Mutations in a minibinder against an Aliikangiella MarR family regulator

The target was a MarR family transcriptional regulator from Aliikangiella, possibly a single domain of the protein. Its site combined a largely nonpolar helix face, the polar end of another helix, and neighboring strands and loops.

Target sequence: MSIETKLLRLNRYLNMTAQNAEISAARFDVLRIIQEKNPVTLRQLCDIQGVSMPTMSKLVDELQKDNLVIRAQSKDDGRQRWIVPTQKGLQIFAEAALASKEKWEKKLGDLSKEQQQTLLESLDLLLERLSTS

Starting binder, 70 residues: MEEEIEEIVKEFLEFFEYAVEKYPEFEEFGEFFRKTFEFMIKNGASPEELRKFIEQLKEFFEFFEKLLEQ

Predicted starting complex, target first:
């Protein structure tokens, strides 16, 4: 079985497991980026996610309507707004992230430290090769 | 005021260290609070604002503990 075929099967598995009853994969990713890149603008979110401005703006509006984020105005440019998580947004993200981590622990937790390290090194190599243009 | 702020900074750091020592997973989820706290100090936040922010960190930690204890 080729690396390409293995990657296609892995992608299918990840898409199937991304179906989360608590939040959608798209919402989870935006909340994760906001927490990691704090502070972040809508344009930066678009660039990171590879999504159009109208599409990202609609998603952020939905998150704001659910009180998961707020838009804060930048003092340097009155037209730019920071996207900042609320306390509820941080809690929803933490809950979803911990559930995901627990699911992966069930799949991978009985691997030896050597097996986990080999897997990490292989994934790092692949990600490095895929990120070069 | 500088002495009061130094006391508040010590309280924040001690709580954050305690939280991460008790639950290493908290370091990742608490990083937002660490970065925001540093930003608030650099931009002249009052002792009252800083204390309220520490309360927010503690409330989040209590939520976090409940998730791990389930």
């Amino acid at each position: 079985m080729s690396i390409e075929t293995k990657l296609l099967r892995l992608n299918r598995y990840l898409n199937m497991t991304a179906q989360n009853a608590e939040i959608s994969a798209a919402r989870f990713d935006v909340l994760r980026i906001i927490q990691e890149k704090n502070p972040v603008t809508l344009r930066q979110l678009c660039d990171i996610q590879g999504v159009s401005m109208p599409t990202m703006s609609k998603l952020v509006d939905e998150l704001q309507k659910d009180n998961l984020v707020i838009r804060a105005q930048s003092k340097d440019d009155g037209r730019q707004r920071w996207i900042v998580p609320t306390q509820k947004g941080l809690q929803i993200f933490a809950e979803a992230a911990l559930a995901s981590k627990e699911k992966w622990e069930k799949k991978l937790g009985d691997l030896s430290k050597e097996q986990q390290q080999t897997l990490l090194e292989s994934l790092d190599l692949l990600l490095e090769r895929l990120s070069t243009s | 005021m500088e002495e009061e702020i130094e006391e508040i900074v010590k309280e924040f750091l001690e709580f954050f260290e305690y939280a991460v020592e008790k639950y290493p997973e908290f370091e990742e989820f608490g990083e937002f609070f660490r970065k925001t706290f540093e930003f608030m100090i650099k931009n002249g936040a009052s002792p009252e604002e800083l204390r309220k922010f520490i309360e927010q960190l503690k409330e989040f930690f209590e939520f976090f503990e409940k998730l791990l204890e389930q």

All structures and outcomes here were computed, and none was checked by experiment. Each mutant was made from, and compared with, the best design up to that point, called the reference. Mutations always refer to the binder.

At the start, binder helices 2 and 3 laid phenylalanines and leucines along the target helix carrying L90, Q91, F93, A94 and L98. Helix 2 also reached the polar patch around target E36 and N38.

The first mutant combined F63S, F64Y and L68Q in helix 3, where F63 had rested against target Q91, and F64 and L68 against target L98. It was predicted to weaken binding greatly. It could not be placed reliably on the target, probably because so much of a nonpolar face had become polar.

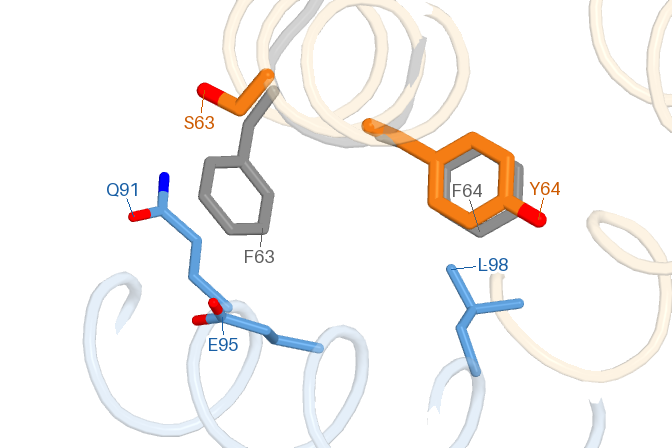
F63S and F64Y overlaid on the reference pose near target Q91, E95 and L98, with old side chains gray, new ones orange and target residues blue. Throughout, dashed lines are the polar contacts of just the one model drawn; only those that persist from model to model count as bonds in the text.

E59L, F60R and L67V altered the same helix. Binder E59 had grazed target Q87, F60 had covered target L90, Q91 and A94, and L67 had met target A94, E95 and L98. This was a far poorer predicted binder, with no dependable pose. A charge on the nonpolar patch and a shorter side chain at 67 could each have spoiled the fit.

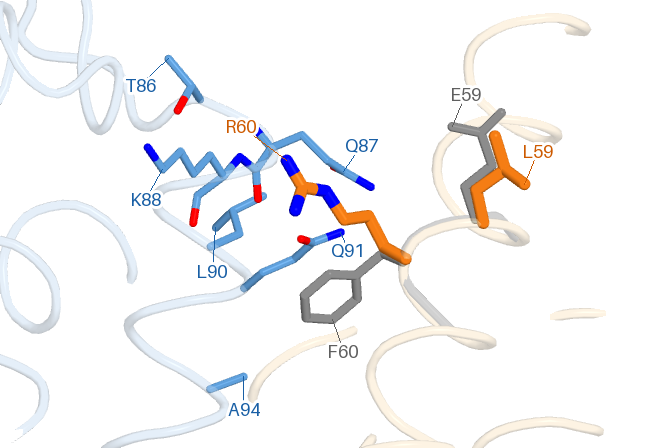
F60R and E59L overlaid on the reference pose near target Q87, L90, Q91 and A94.

F32Y, F33M and F63W replaced three rings. Binder F32 had touched target N38, P85 and L90, F33 target L90, and F63 target Q91. The set was computed to be unfavorable. Its placement was uncertain, though the larger rings at 32 and 63 may have been hard to accommodate.

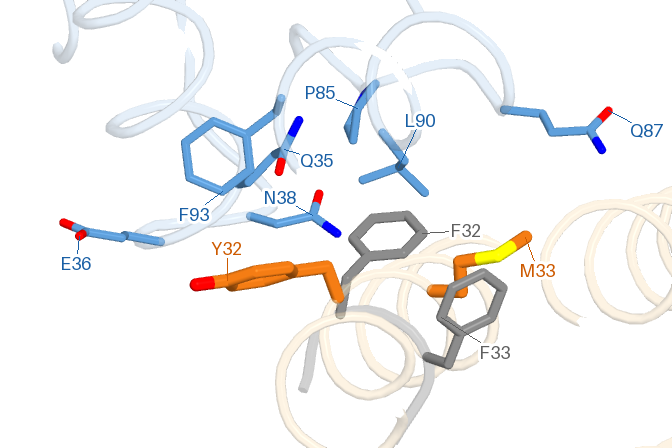
F32Y and F33M with target Q35, N38, P85 and L90.

F60M and F63Y changed the rings lying over target L90, Q91 and A94. The pair was expected to give a much weaker binder. No clear binding mode emerged, suggesting that this surface tolerated a flexible chain at 60 or an added hydroxyl at 63 poorly.

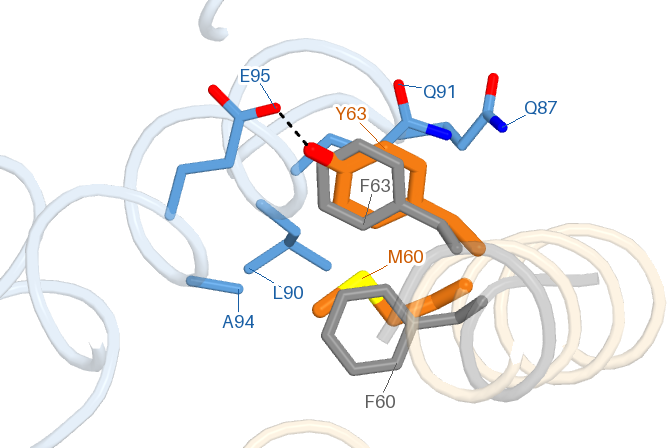
F60M and F63Y beside target L90, Q91 and A94.

Next came K35R, K42D and Q56D. Binder K35 had hydrogen-bonded to the backbone of target E36, K42 had no lasting contact, and Q56 had bonded through its own backbone to target Q87. The mutations were predicted to strengthen binding, and this mutant became the reference. R35 lay against target N38, D42 had no regular partner, and D56 kept the backbone bond. Arginine's broad, hydrogen-bonding tip may have suited the polar patch, but its share was not isolated.

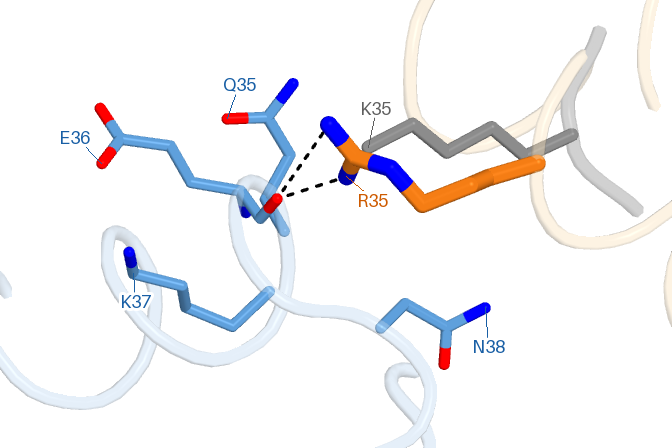
K35R with target Q35, E36, K37 and N38.

F32S alone removed a helix 2 ring that now pressed on target Q35, N38, P85 and L90. The result was a better predicted binder and was carried forward. S32 hydrogen-bonded to the backbone of target Q35, bonded to target N38 through both side chain and backbone, and still touched target L90. Binder T36, F39 and D56 gained packing against target V84, A72 and Q87 respectively, while E28 lost a backbone bond to target Q35. A small polar residue probably matched these amides better and let helix 2 settle toward the strands.

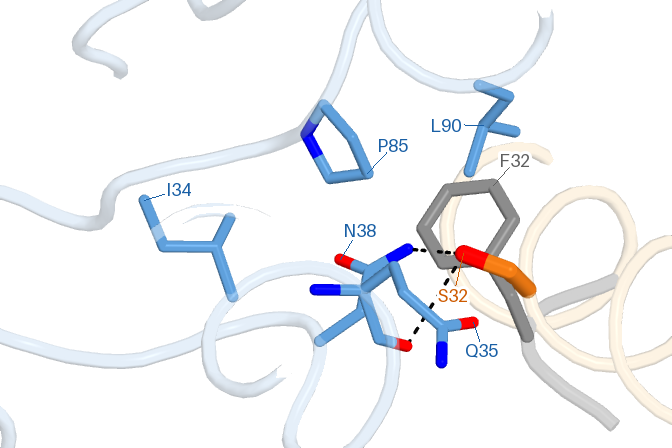
F32S with target Q35, N38, P85 and L90.

F29W, D56S and F63M followed. Binder F29 had sat on target F93 and A94, D56 on target Q87, and F63 on target Q91. The combination was computed to be highly unfavorable, and its position was unresolved. Extra bulk at 29 and loss of the ring at 63 were both plausible causes.

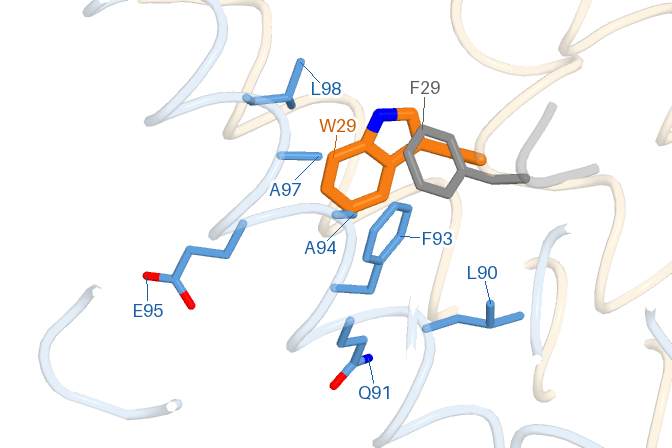
F29W overlaid on the reference pose near target F93, A94, A97 and L98.

Another mutant carried F33Y, F39K and E59Y. Binder F33 had contacted target Q87 and L90, F39 had nestled against target P39, A72 and W82, and E59 had brushed target Q87. Binding was predicted to weaken sharply. There was no trustworthy pose to inspect, but lysine seemed a poor match for a nonpolar patch of proline, alanine and tryptophan.

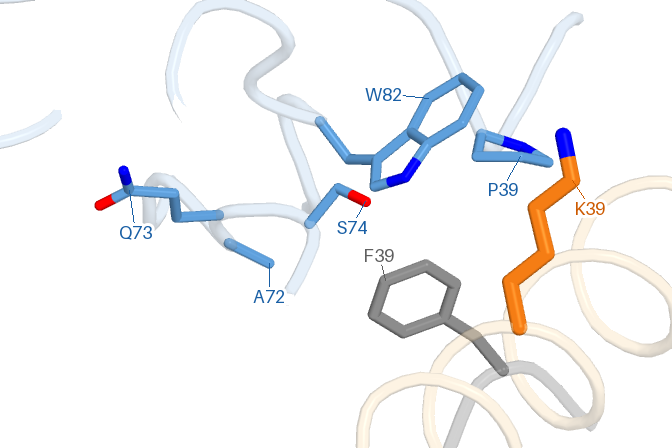
F39K with target P39, A72, S74 and W82.

F29M, D42A and F63L replaced the ring on target F93 and A94, an aspartate just reaching target K75, and the ring on target Q91. This was expected to be a far weaker binder. It found no convincing placement, perhaps because aliphatic chains could not reproduce the flat packing of the rings.

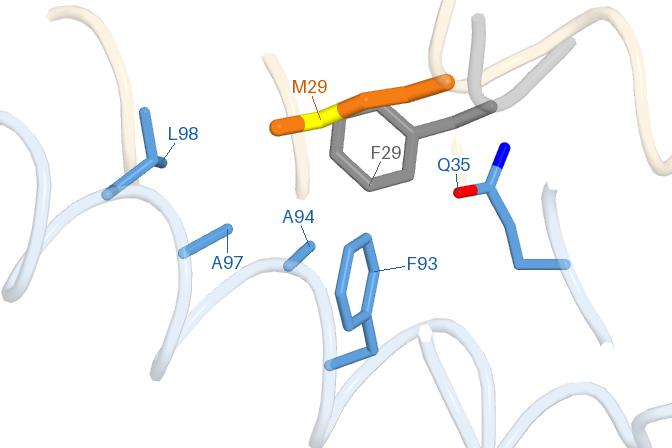
F29M with target F93, A94, A97 and L98.

E59Y was then tried alone, at the helix 3 position that skimmed target Q87. It was computed to be strongly unfavorable. Y59 packed against target Q87, and binder F29 and S32 gained packing too. However, the hydrogen bonds from S32 to target Q35 and from D56 to target Q87 disappeared, as did the contact of L68 with target L98. The bulky ring probably shifted the binder, trading hydrogen bonds for less useful packing.

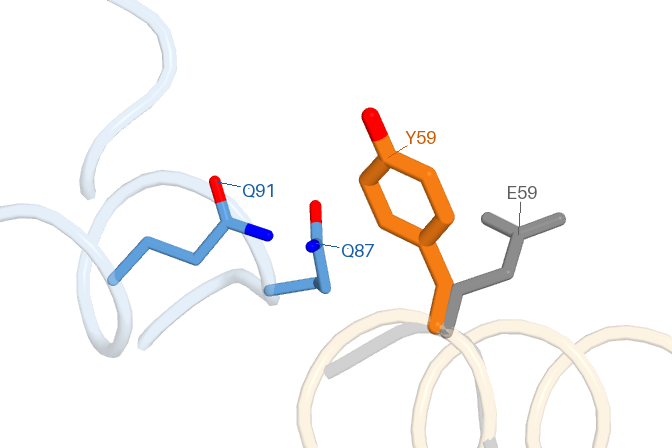
E59Y beside target Q87 and Q91.

E28Q, F29Y and E59N came together. Binder E28 had lightly touched target Q35 and F93, F29 had lain on target F93 and A94, and E59 had just reached target Q87. The mutant was expected to be a stronger binder and became the reference. Q28 hydrogen-bonded to target Q35, Y29 preserved the ring's contacts, and N59 remained marginal. The new bond or the removal of two negative charges may have helped, but no single mutation could be credited.

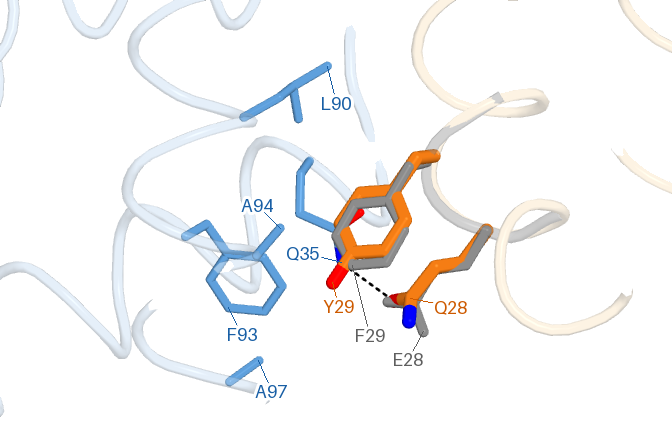
F29Y and E28Q with target Q35, F93 and A94.

F63M by itself exchanged the ring on target Q91 for a flexible chain. It made a much poorer predicted binder. M63 still touched target Q91 and F33 gained contact with target Q87, but Q28 lost its bond to target Q35 and S32 its backbone bond to target N38. Phenylalanine's particular shape may have steadied the whole interface, consistent with the earlier mutants bearing serine, tryptophan, tyrosine or leucine here.

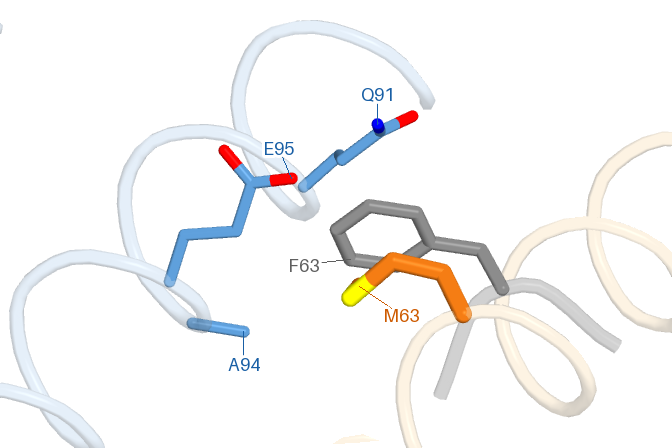
F63M with target Q91, A94 and E95.

E14D and A19G shortened two helix 1 residues that had no persistent target contact. The pair was computed to be favorable and was kept in the reference. Neither new residue engaged the target, yet binder F60 and F64 gained packing on target A94, while Q28 lost its bond to target Q35. A small adjustment among the binder's helices was possible, but the contacts did not establish a cause.

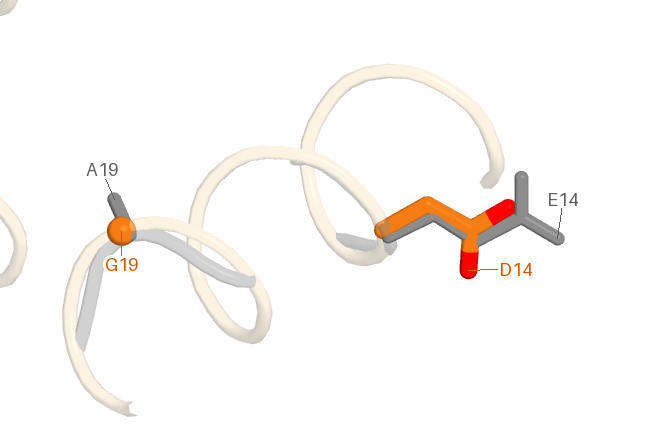
E14D and A19G in the binder.

E25S and E62A removed glutamates from helices 2 and 3, neither in regular contact with the target. They were predicted to weaken binding substantially. The replacements also stayed clear, but target N38 lost hydrogen bonds with the binder's S32 backbone and with R35. The effect appeared indirect, and its origin was unclear.

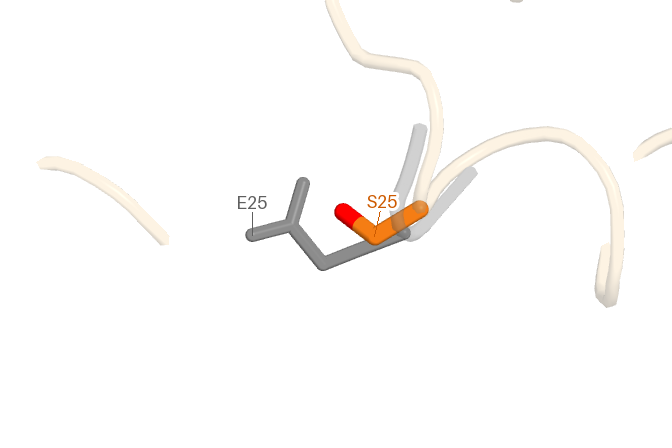
E25S in the binder.

F12L changed a helix 1 residue outside the interface. Predicted binding was essentially unchanged, so the reference stood. L12 also lay off the target, and presumably was an adequate nonpolar substitute.

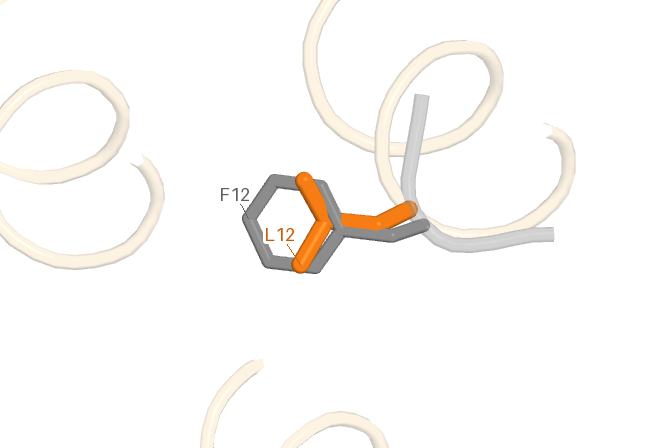
F12L in the binder.

V20K, F37M and F61Y altered one position in each helix, none with a stable target partner. The set was computed to be about neutral and was not retained. The new residues likewise stayed out of the interface, which probably explained the tolerance.

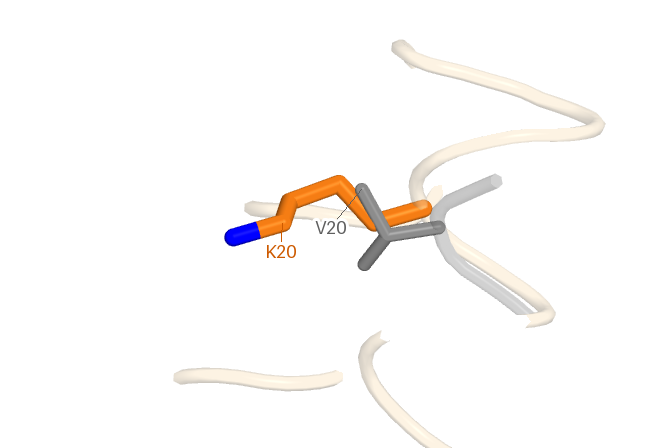
V20K in the binder.

E21S removed a helix 1 charge that had not engaged the target. The mutant was expected to bind about as well as the reference, which remained in place. Serine found no partner either, suggesting that this charge mattered little.

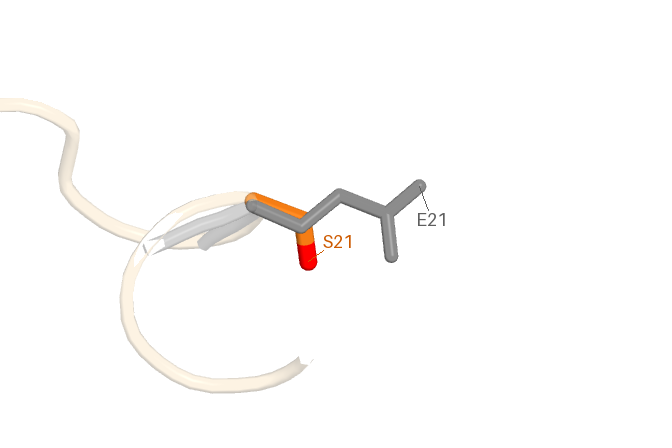
E21S in the binder.

F15Y in helix 1 was combined with L50A and K52Q in helix 3, all outside the contact surface. This was a far poorer predicted binder. The new residues stayed off the target, but R35 lost its bond to target N38 and F64 its contact with target A94, while F33 gained one with target Q87. Shortening L50 may have loosened the binder's own packing.

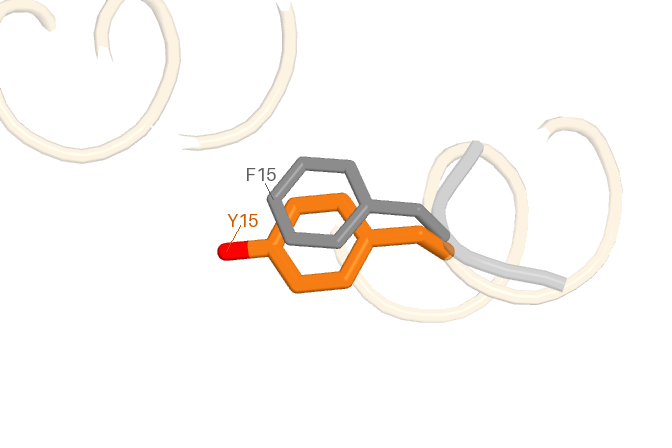
F15Y in the binder.

F15Y was also paired with E65K, at another helix 3 position lacking a consistent target contact. Binding was predicted to stay much the same, and the reference was kept. Neither new residue joined the interface. Unless E65K compensated, this pointed toward L50A or K52Q in the previous loss.

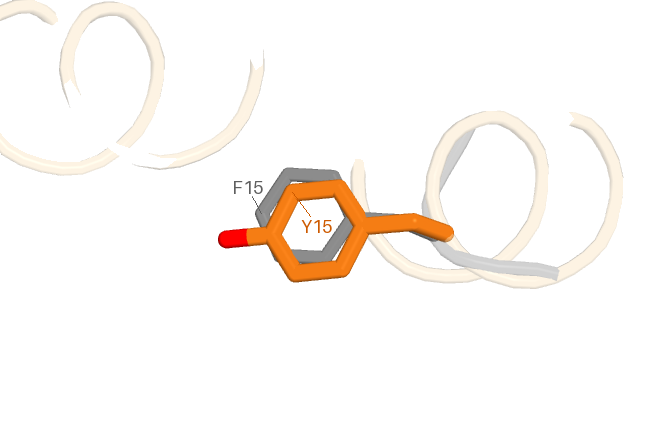
F15Y in the binder.

The best design overall was therefore the reference established by E14D and A19G, which also carried E28Q, F29Y, F32S, K35R, K42D, Q56D and E59N. It was a far better predicted binder than the start, with a confidently modelled interface.

Final sequence: MEEEIEEIVKEFLDFFEYGVEKYPEFEQYGESFRRTFEFMIDNGASPEELRKFIEDLKNFFEFFEKLLEQ

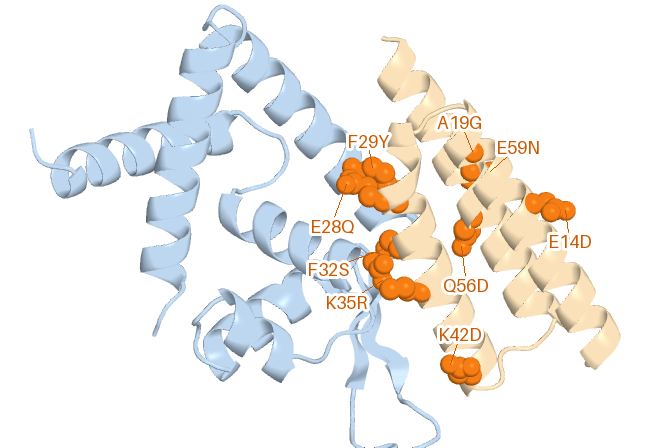
The final complex, with the target pale blue, the binder pale orange and side chains that differ from the start as orange spheres.

The predictions favored aromatic and nonpolar side chains along the target helix from L90 to L98, supplied by binder Y29, F33, F60, F63, F64 and L67, with the most direct evidence for phenylalanine at 63. At target Q35 to N38 they favored hydrogen bonding, with a small serine at binder position 32 accompanied by R35 and T36. Binder F39 covered target P39, A72 and W82, N43 met target S74 and the K75 backbone, and D56 held target Q87 through packing and a backbone bond.

They disfavored a bulky ring at binder position 59, replacement of F63, and combinations that put a positive charge at 39 or 60, or tryptophan or methionine at 29. Several mutations outside the interface were neutral, but those accompanied by lost hydrogen bonds to target N38 were predicted to weaken binding greatly.